# Reading a minibinder's interface with an OmpA-like domain

The target is an OmpA-like domain-containing protein from Cytophagales.

Target sequence: MKRITLLALLSLICHLSFAQKYKAVRVSIYFGGGSYYIDAEQRQDIVKAIESIKDLSKYQISITSHTDNIGGKEYNEWLSKMRSEAVLKQLIENEIKKNKVLIKDFGQDNPLHDNDSHSGRIRNRRVDLLFSPLNM

The starting design is a 67-residue minibinder whose two helices are joined by a long loop.

Starting sequence: QPPEFTPEFMESFMKFFQYMMEQAERAASGDVEDPDHPDPGLNDPDDRRFYRQMMEYYREMLKKLNQ

Predicted starting complex, target first:
Amino acid sequence: MKRITLLALLSLICHLSFAQKYKAVRVSIYFGGGSYYIDAEQRQDIVKAIESIKDLSKYQISITSHTDNIGGKEYNEWLSKMRSEAVLKQLIENEIKKNKVLIKDFGQDNPLHDNDSHSGRIRNRRVDLLFSPLNM
Amino acid sequence: QPPEFTPEFMESFMKFFQYMMEQAERAASGDVEDPDHPDPGLNDPDDRRFYRQMMEYYREMLKKLNQ
Repeated sequence: MKRITLLALLSLICHLSFAQKYKAVRVSIYFGGGSYYIDAEQRQDIVKAIESIKDLSKYQISITSHTDNIGGKEYNEWLSKMRSEAVLKQLIENEIKKNKVLIKDFGQDNPLHDNDSHSGRIRNRRVDLLFSPLNM
Repeated sequence: QPPEFTPEFMESFMKFFQYMMEQAERAASGDVEDPDHPDPGLNDPDDRRFYRQMMEYYREMLKKLNQ
């Protein structure tokens, strides 16, 4: 009785553990105007995301960076690159190799939120760090 | 690493400082856009002098590049 029940429980635990390995993990990092500084709380969010993944070799890692529309195009292209590089540095400090990371710096192009509103501009000053399962 | 100091980059950077100076001026007069949701780095009136100095610095560099 207990041995059969234990095997059923172990099978369920194994299935639950297997399902968790294939979940996408997203971390959004926000910045003040003109800034590419990542505060300690957001650095901790990056570390926790990395630690939540049992086998990073099963994931594609991508960084997409954005700015609001304040300033000119060339400035904001540079700023978004600085933001993605700041996040990449955090990944490298956590032993992720640069060649495992795909980076797209949008500058002010393709904004995720409305740049005509205060809250939209705040939310556009961001980097999205995405861990995507390779096997899907 | 360092940005390329083309005229286009400097002009785009000066647009940023112009906006930041205007926001610092609004903060100094109490006219902030959304006081319940502060925007880090935009609502400090003490930043006016810094942004003006940065605008003047890049304007002078642009003049030298056009010589």

The target's site includes two glycine-rich loop segments, Gly32 to Tyr37 and Ile70 to Gly72, and a helix bearing Glu74, Tyr75 and Trp78. The target's His118, Arg121 and Arg125 offer a more polar patch.

All structures and outcomes here come from computational modelling, not from measurement. Each step tests one or two swaps in the binder against the template, meaning the best design so far.

## 1. Tyr57Ile

What happens when a tyrosine in the binder's second helix becomes isoleucine?

Result: The swap is predicted to be helpful. Neither side chain holds a steady target contact in this comparison, although binder Asp44 now rests against target Tyr37. A smaller, nonpolar residue may let the helix settle better, but the contacts do not establish that. Ile57 enters the template.

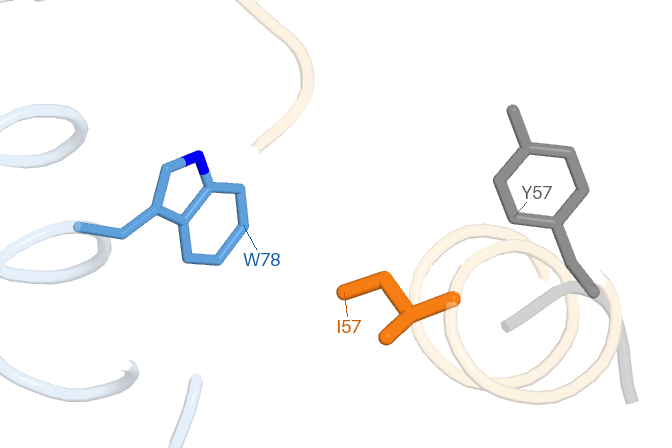
Tyr57Ile near target Trp78, with the old binder laid onto the new pose, the old side chain in gray, the new in orange and the target in blue. Throughout, dashed lines are the polar contacts of just the one model drawn; the discussion ignores those that don't recur across predictions.

## 2. Phe50Gln

Can the same helix trade an aromatic ring for a polar amide?

Result: Glutamine comes out ahead in the prediction and is kept. Phe50 lay against target Gly34, whereas Gln50 meets target Gly32 and Ser35. Binder Gln53 gains a hydrogen bond to the backbone of target Gly34, while binder Asp44 leaves target Tyr37. Glycine-rich loops expose their polar backbone, which may suit an amide better than a ring.

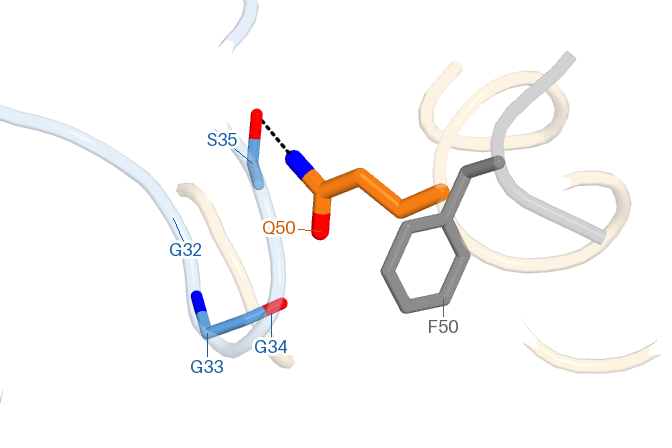
Phe50Gln beside target Gly32, Gly33, Gly34 and Ser35.

## 3. Lys15Gln/His37Leu

What if the first helix loses a positive charge while the loop gains a leucine?

Result: The pair falls far behind in the prediction, so the template stands. Gln15 still touches target Gly71, but Leu37 loses the bond from its backbone to target His118 and only grazes target Gly33. The loop's salt bridges shift too: binder Glu33 releases target Arg121, and binder Asp36 pairs with target Arg121 and Arg125. A hydrophobic residue may suit this acidic loop poorly, though neither swap can be blamed alone.

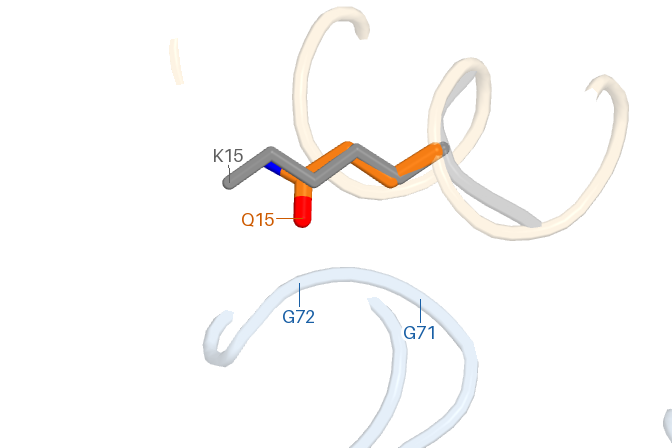
Lys15Gln beside target Gly71 and Gly72.

## 4. Pro38Ile

Does it matter if a loop proline gives way to isoleucine?

Result: The swap is predicted to be harmful and is dropped. Pro38 only brushed target His118 and Ile122, and Ile38 has no lasting contact. The clearer losses lie elsewhere: binder Glu33, His37 and Gln53 give up polar links to target Arg121, His118 and Gly34, respectively. Proline restricts the backbone, so in this template it may help position other residues.

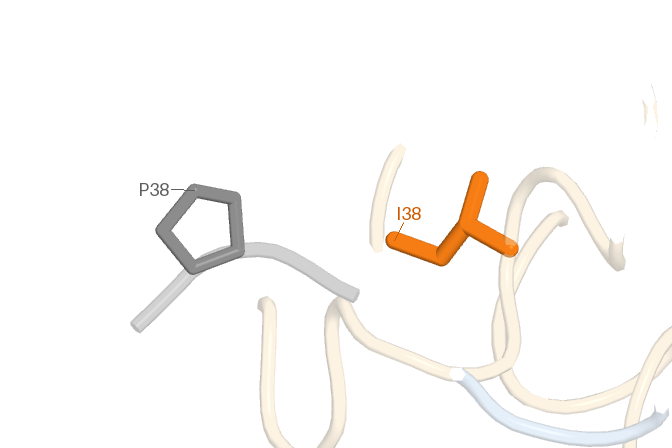
Pro38Ile, with the old binder laid onto the new pose and no target residue close enough to draw.

## 5. Phe16Asn

How does an exchange of ring for amide fare in the first helix?

Result: It is predicted to be very harmful, and Phe16 stays. The ring spanned target Gly33, Gly34 and Tyr75. Asn16 touches target Ile70 and Tyr75 and hydrogen-bonds to the backbone of that isoleucine, but no longer reaches the two glycines. Binder Met20 picks up target Gly33, yet such gains apparently cannot replace a broad nonpolar surface bridging two parts of the site.

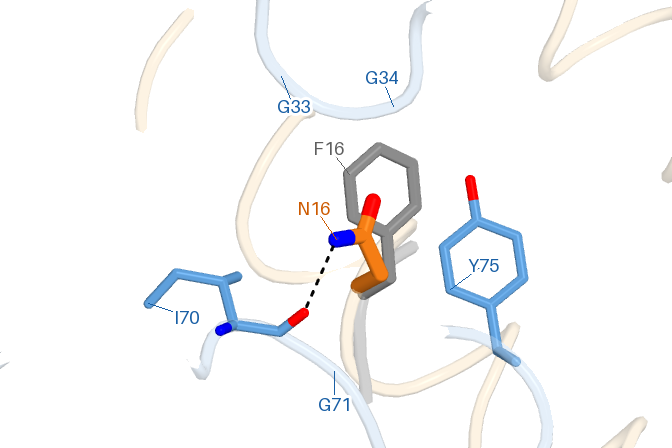
Phe16Asn among target Gly33, Gly34, Ile70, Gly71 and Tyr75.

## 6. Pro2Met/His37Glu

What comes of a methionine near the binder's N-terminus together with another acid in its loop?

Result: This pair comes out ahead in the prediction, and both swaps join the template. Met2, like the proline, only skims target Trp78. Glu37 gives up the backbone bond to target His118, binder Gln1 loses one to target Trp78, and binder Gln50 exchanges target Ser35 for Gly33. These contacts do not explain the gain, and neither swap can claim it alone.

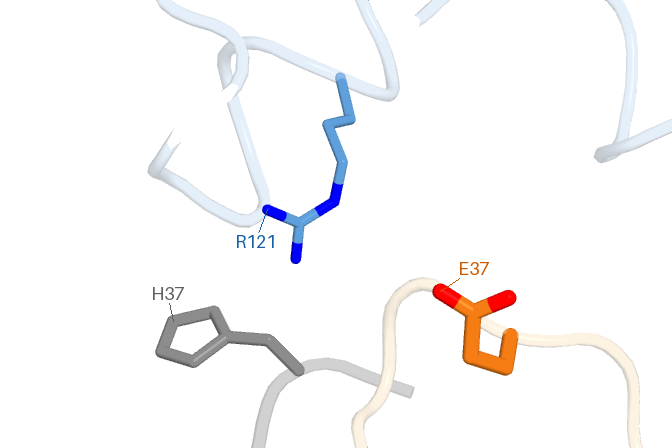
His37Glu near target Arg121, with the old binder laid onto the new pose.

## 7. Tyr19Phe

Does this tyrosine in the first helix need its hydroxyl?

Result: Removing it is predicted to be harmless. Either ring lies against target Ile70, which suggests that the contact depends on the nonpolar surface they share. With nothing gained, the template keeps Tyr19.

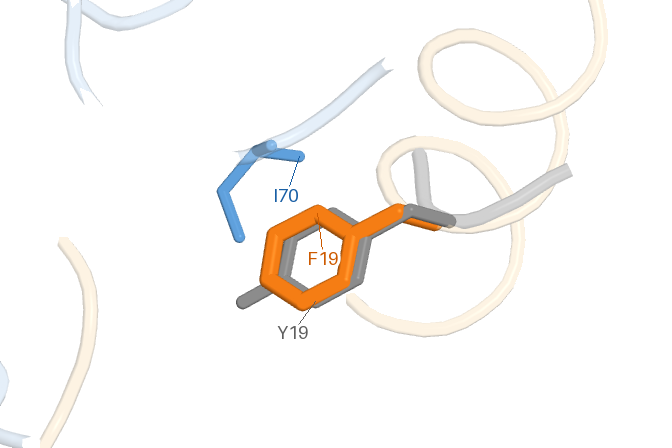
Tyr19Phe beside target Ile70.

## 8. Phe13Tyr

And what if a hydroxyl is added to another ring on that helix?

Result: Tyrosine lands far behind in the prediction and is not kept. Both rings press against target Tyr75, and binder Gln1 even regains its backbone bond to target Trp78, so the contacts leave the loss unexplained. One possibility is that the hydroxyl enters a snug space where it sheds water without finding a partner.

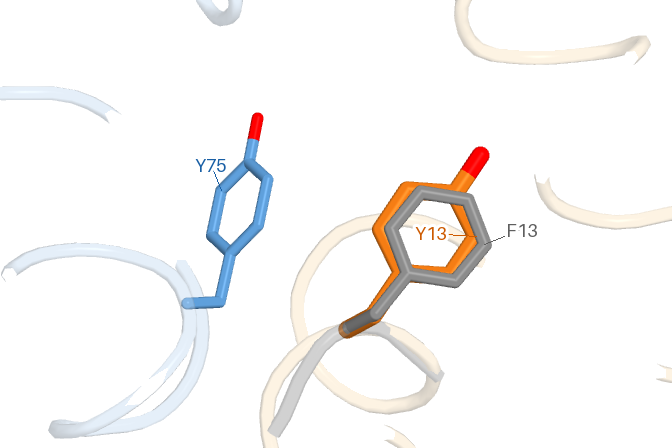
Phe13Tyr beside target Tyr75.

## 9. Asp36Gln

What does neutralizing one of the loop's acids do?

Result: The prediction is essentially unchanged, as is the template. Asp36 has no stable target partner here, and Gln36 only grazes target His118 and Arg121. The charge seems to contribute little when it is not engaged in a salt bridge.

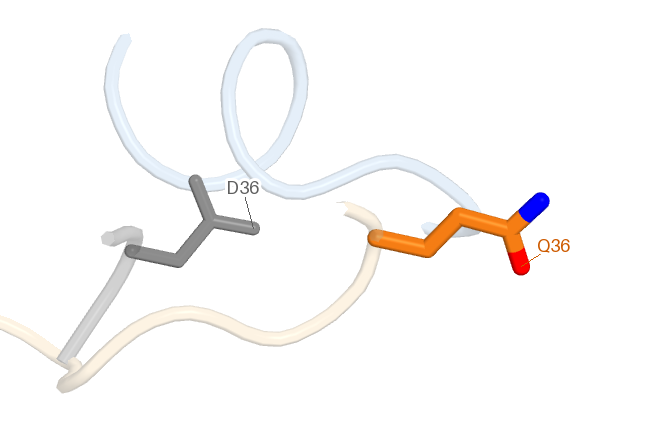
Asp36Gln, with the old binder laid onto the new pose and no target residue drawn.

## 10. Pro38Ile/Pro40Phe

How does the loop respond when two prolines become larger hydrophobic residues?

Result: Together the swaps are predicted to be harmless, but are not adopted. Neither proline held a steady contact; Ile38 brushes target His118 and Phe40 finds no partner. Binder Asp39 gains polar links to target His118 and Arg121. Why the contrast with step 4? This template already lacks the loop bonds lost there, so it may have less to lose, although compensation by Phe40 is also possible.

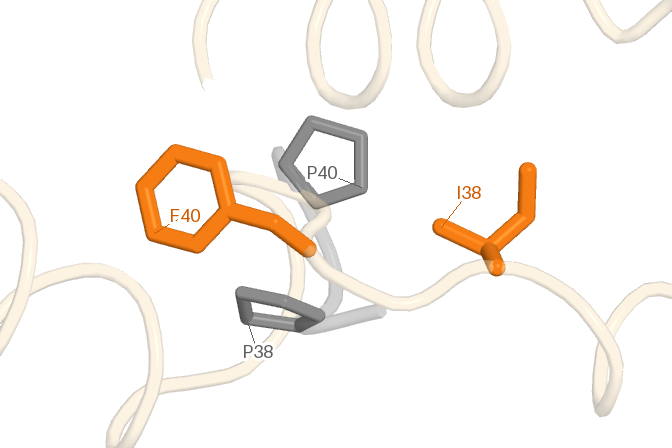
Pro38Ile/Pro40Phe, with the old binder laid onto the new pose and no target residue near enough to show.

## 11. Arg49Glu/Ile57Tyr

Suppose the second helix has one charge reversed and its tyrosine restored: what follows?

Result: The combination is predicted to be very harmful and is discarded. In the template, Arg49 lies against target Tyr37, and Ile57 by now contacts target Trp78. The variant cannot be placed reliably, so its contacts are unknown. Step 1 suggests that Tyr57 accounts for some of the loss, but the share due to Glu49 is not isolated.

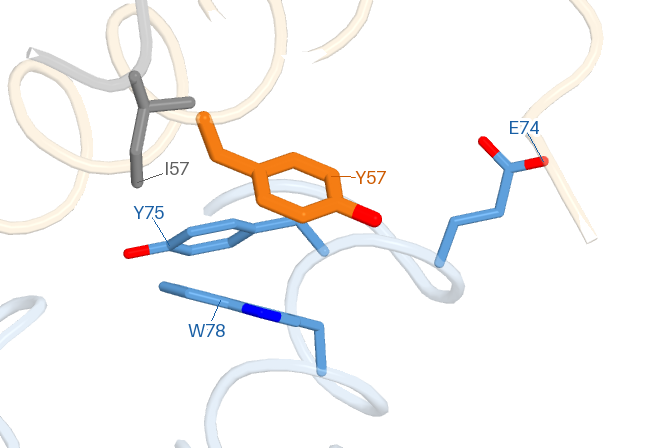
Ile57Tyr with target Glu74, Tyr75 and Trp78.

## 12. Arg49Tyr/Gln50Asn

What about a ring and a shorter amide at neighboring positions in the second helix?

Result: The variant draws level in the prediction, leaving the template in place. Tyr49 loses arginine's contact with target Tyr37 and just reaches target Ser35. Asn50 lacks glutamine's hydrogen bond to the backbone of target Gly33, only skimming that residue and target Ser35. Neither original contact appears essential.

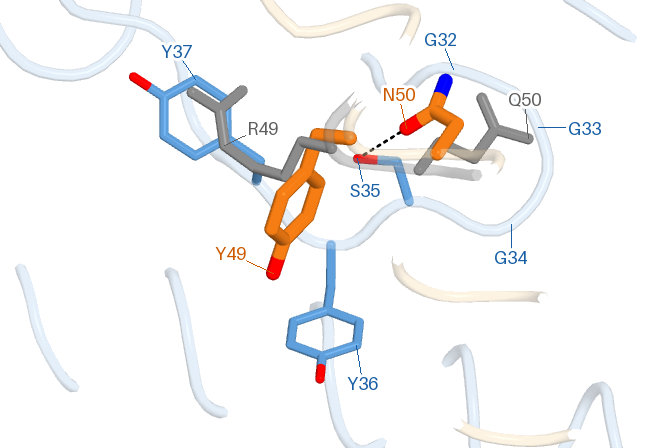
Arg49Tyr/Gln50Asn along the target loop from Gly32 to Tyr37.

## 13. Pro40Phe

What does this loop swap do on its own?

Result: It is predicted to be harmless, and the template retains proline. Neither residue makes a lasting target contact. A large hydrophobic side chain presumably adds little where it has no target surface to cover.

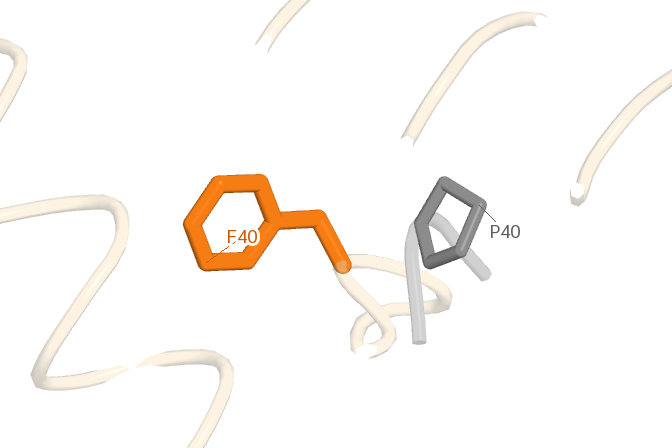
Pro40Phe, with no target residue close enough to draw.

## 14. Ser12Leu

Is leucine a useful substitute for serine in the first helix?

Result: Leucine comes out far behind in the prediction, so serine remains. Ser12 nestles against target Gly72, Glu74 and Tyr75, with a backbone-to-backbone hydrogen bond to the glycine and another hydrogen bond to the tyrosine's backbone. The variant has no dependable modelled placement. Leucine lacks a hydroxyl and is probably too bulky to let the two backbones approach so closely.

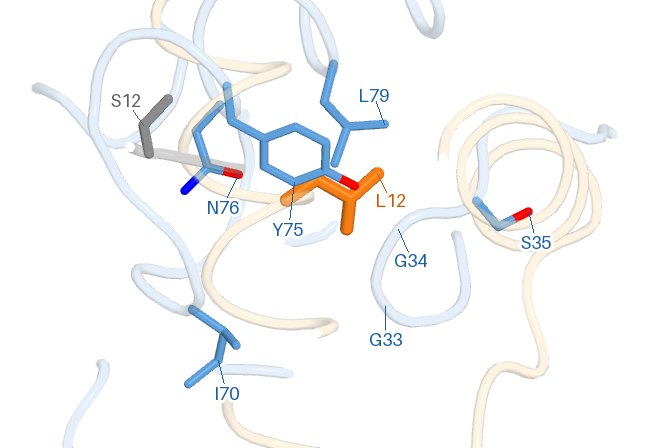
Ser12Leu laid onto the earlier design's pose, among target residues including Gly34, Ile70, Tyr75, Asn76 and Leu79.

## 15. Gly41Asn

Does giving the loop's glycine a side chain change anything?

Result: The prediction hardly moves, and Gly41 stays. Neither residue engages the target steadily. Elsewhere, binder Glu37 gains a salt bridge to target Arg121 and binder Pro38 meets target His118, while binder Gln50 loses its bond to target Gly33. These shifts may cancel, or each may matter little.

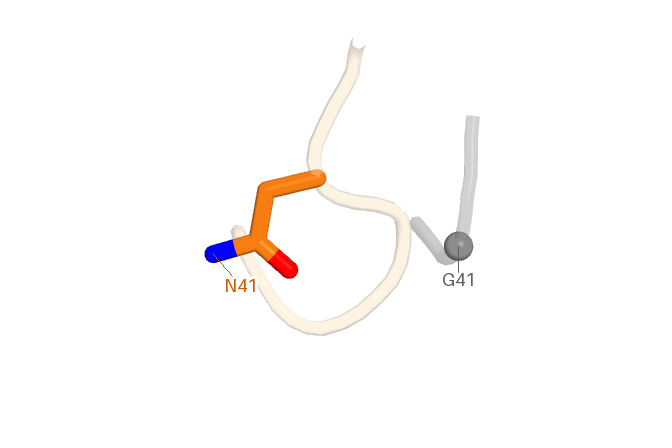
Gly41Asn, with the old binder laid onto the new pose and no target residue drawn.

## 16. Pro35Thr/Arg49Tyr

How does a loop threonine combine with tyrosine in the second helix?

Result: The pair is predicted to be harmless, without displacing the template. Position 35 has no steady contact before or after, and this time Tyr49 rests on target Tyr37 as arginine did. Binder Asp46 adds hydrogen bonds to target Gly32 and Ser35, and binder Glu37 pairs with target Arg121. The extra polar links bring no net advantage, perhaps because water competes for the same groups.

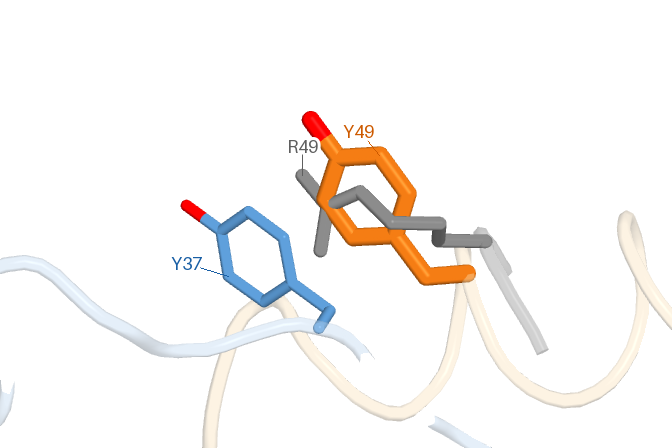
Arg49Tyr beside target Tyr37.

## 17. Glu8Lys

What does a charge reversal early in the first helix bring?

Result: Lysine comes out about even in the prediction and is not carried forward. Both side chains lie against target Glu74. An opposite charge might be expected to help, but no salt bridge to that acid appears, suggesting that this contact is largely indifferent to charge.

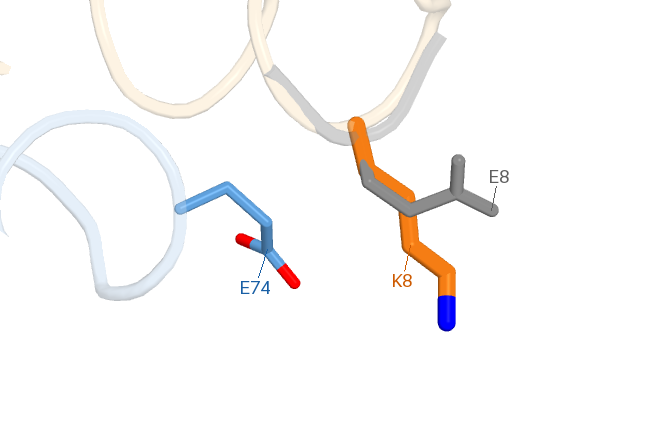
Glu8Lys beside target Glu74.

## 18. Phe9Gln

Can glutamine stand in for the phenylalanine one position along?

Result: The swap is predicted to be very harmful, and the template holds. Phe9 fits against target Glu74, Tyr75 and Trp78 at once, whereas the variant cannot be positioned with confidence. The exchange that suited binder position 50, beside a glycine-rich loop, probably fails here because a flexible amide cannot replace a ring in an aromatic cluster.

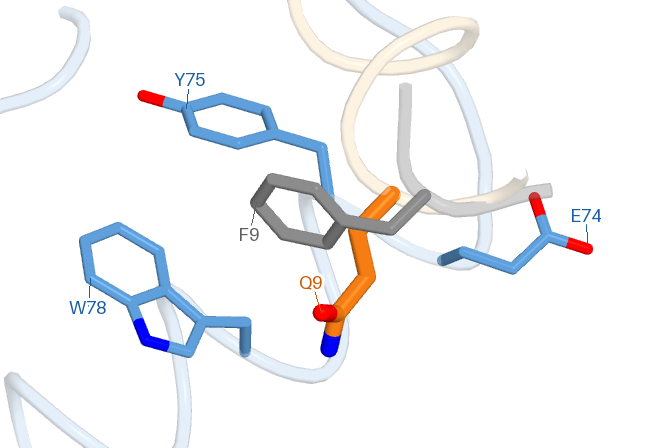
Phe9Gln with target Glu74, Tyr75 and Trp78.

## What this target wants from a binder

The best design in the series is the template from step 6, carrying Pro2Met/His37Glu/Phe50Gln/Tyr57Ile. It comes out far ahead of the start in the prediction, with a confidently modelled interface.

Final sequence: QMPEFTPEFMESFMKFFQYMMEQAERAASGDVEDPDEPDPGLNDPDDRRQYRQMMEIYREMLKKLNQ

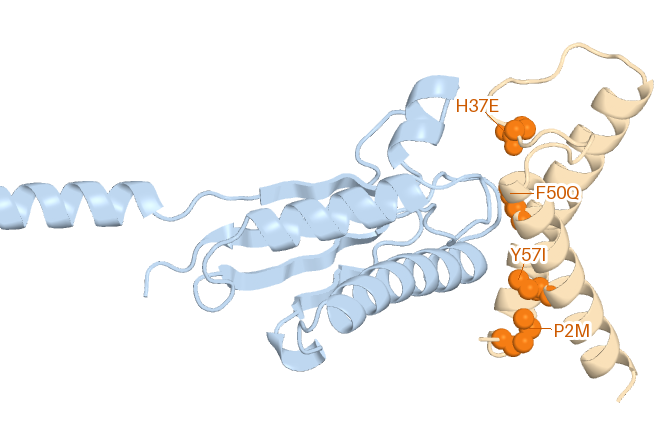
The whole final complex, with the target in pale blue, the binder in pale orange and the side chains of Pro2Met/His37Glu/Phe50Gln/Tyr57Ile as orange spheres.

The predictions favor an interface carried by the binder's first helix. Its Phe9, Phe13 and Phe16 gather around target Tyr75, with the first extending to target Trp78 and the last to target Gly33 and Gly34. Among them, binder position 12 appears to need a small hydrogen-bonding residue such as serine. Binder position 19 accepts either ring tested against target Ile70, and position 8 accepts either charge.

On the second helix, the predictions prefer isoleucine to tyrosine at position 57, near target Trp78, and an amide to phenylalanine at position 50, beside the target's exposed loop backbone. Binder position 49 tolerates arginine or tyrosine. The connecting loop makes no steady contact in the best design and accepts several swaps there, though loop changes are not harmless in every template.

The changes to avoid, by these predictions, are amides at binder positions 9 and 16, an added hydroxyl at 13 and bulk at 12, along with the pairs Lys15Gln/His37Leu and Arg49Glu/Ile57Tyr. A close fit around target Tyr75 appears to count for more than extra polar contacts at the margins.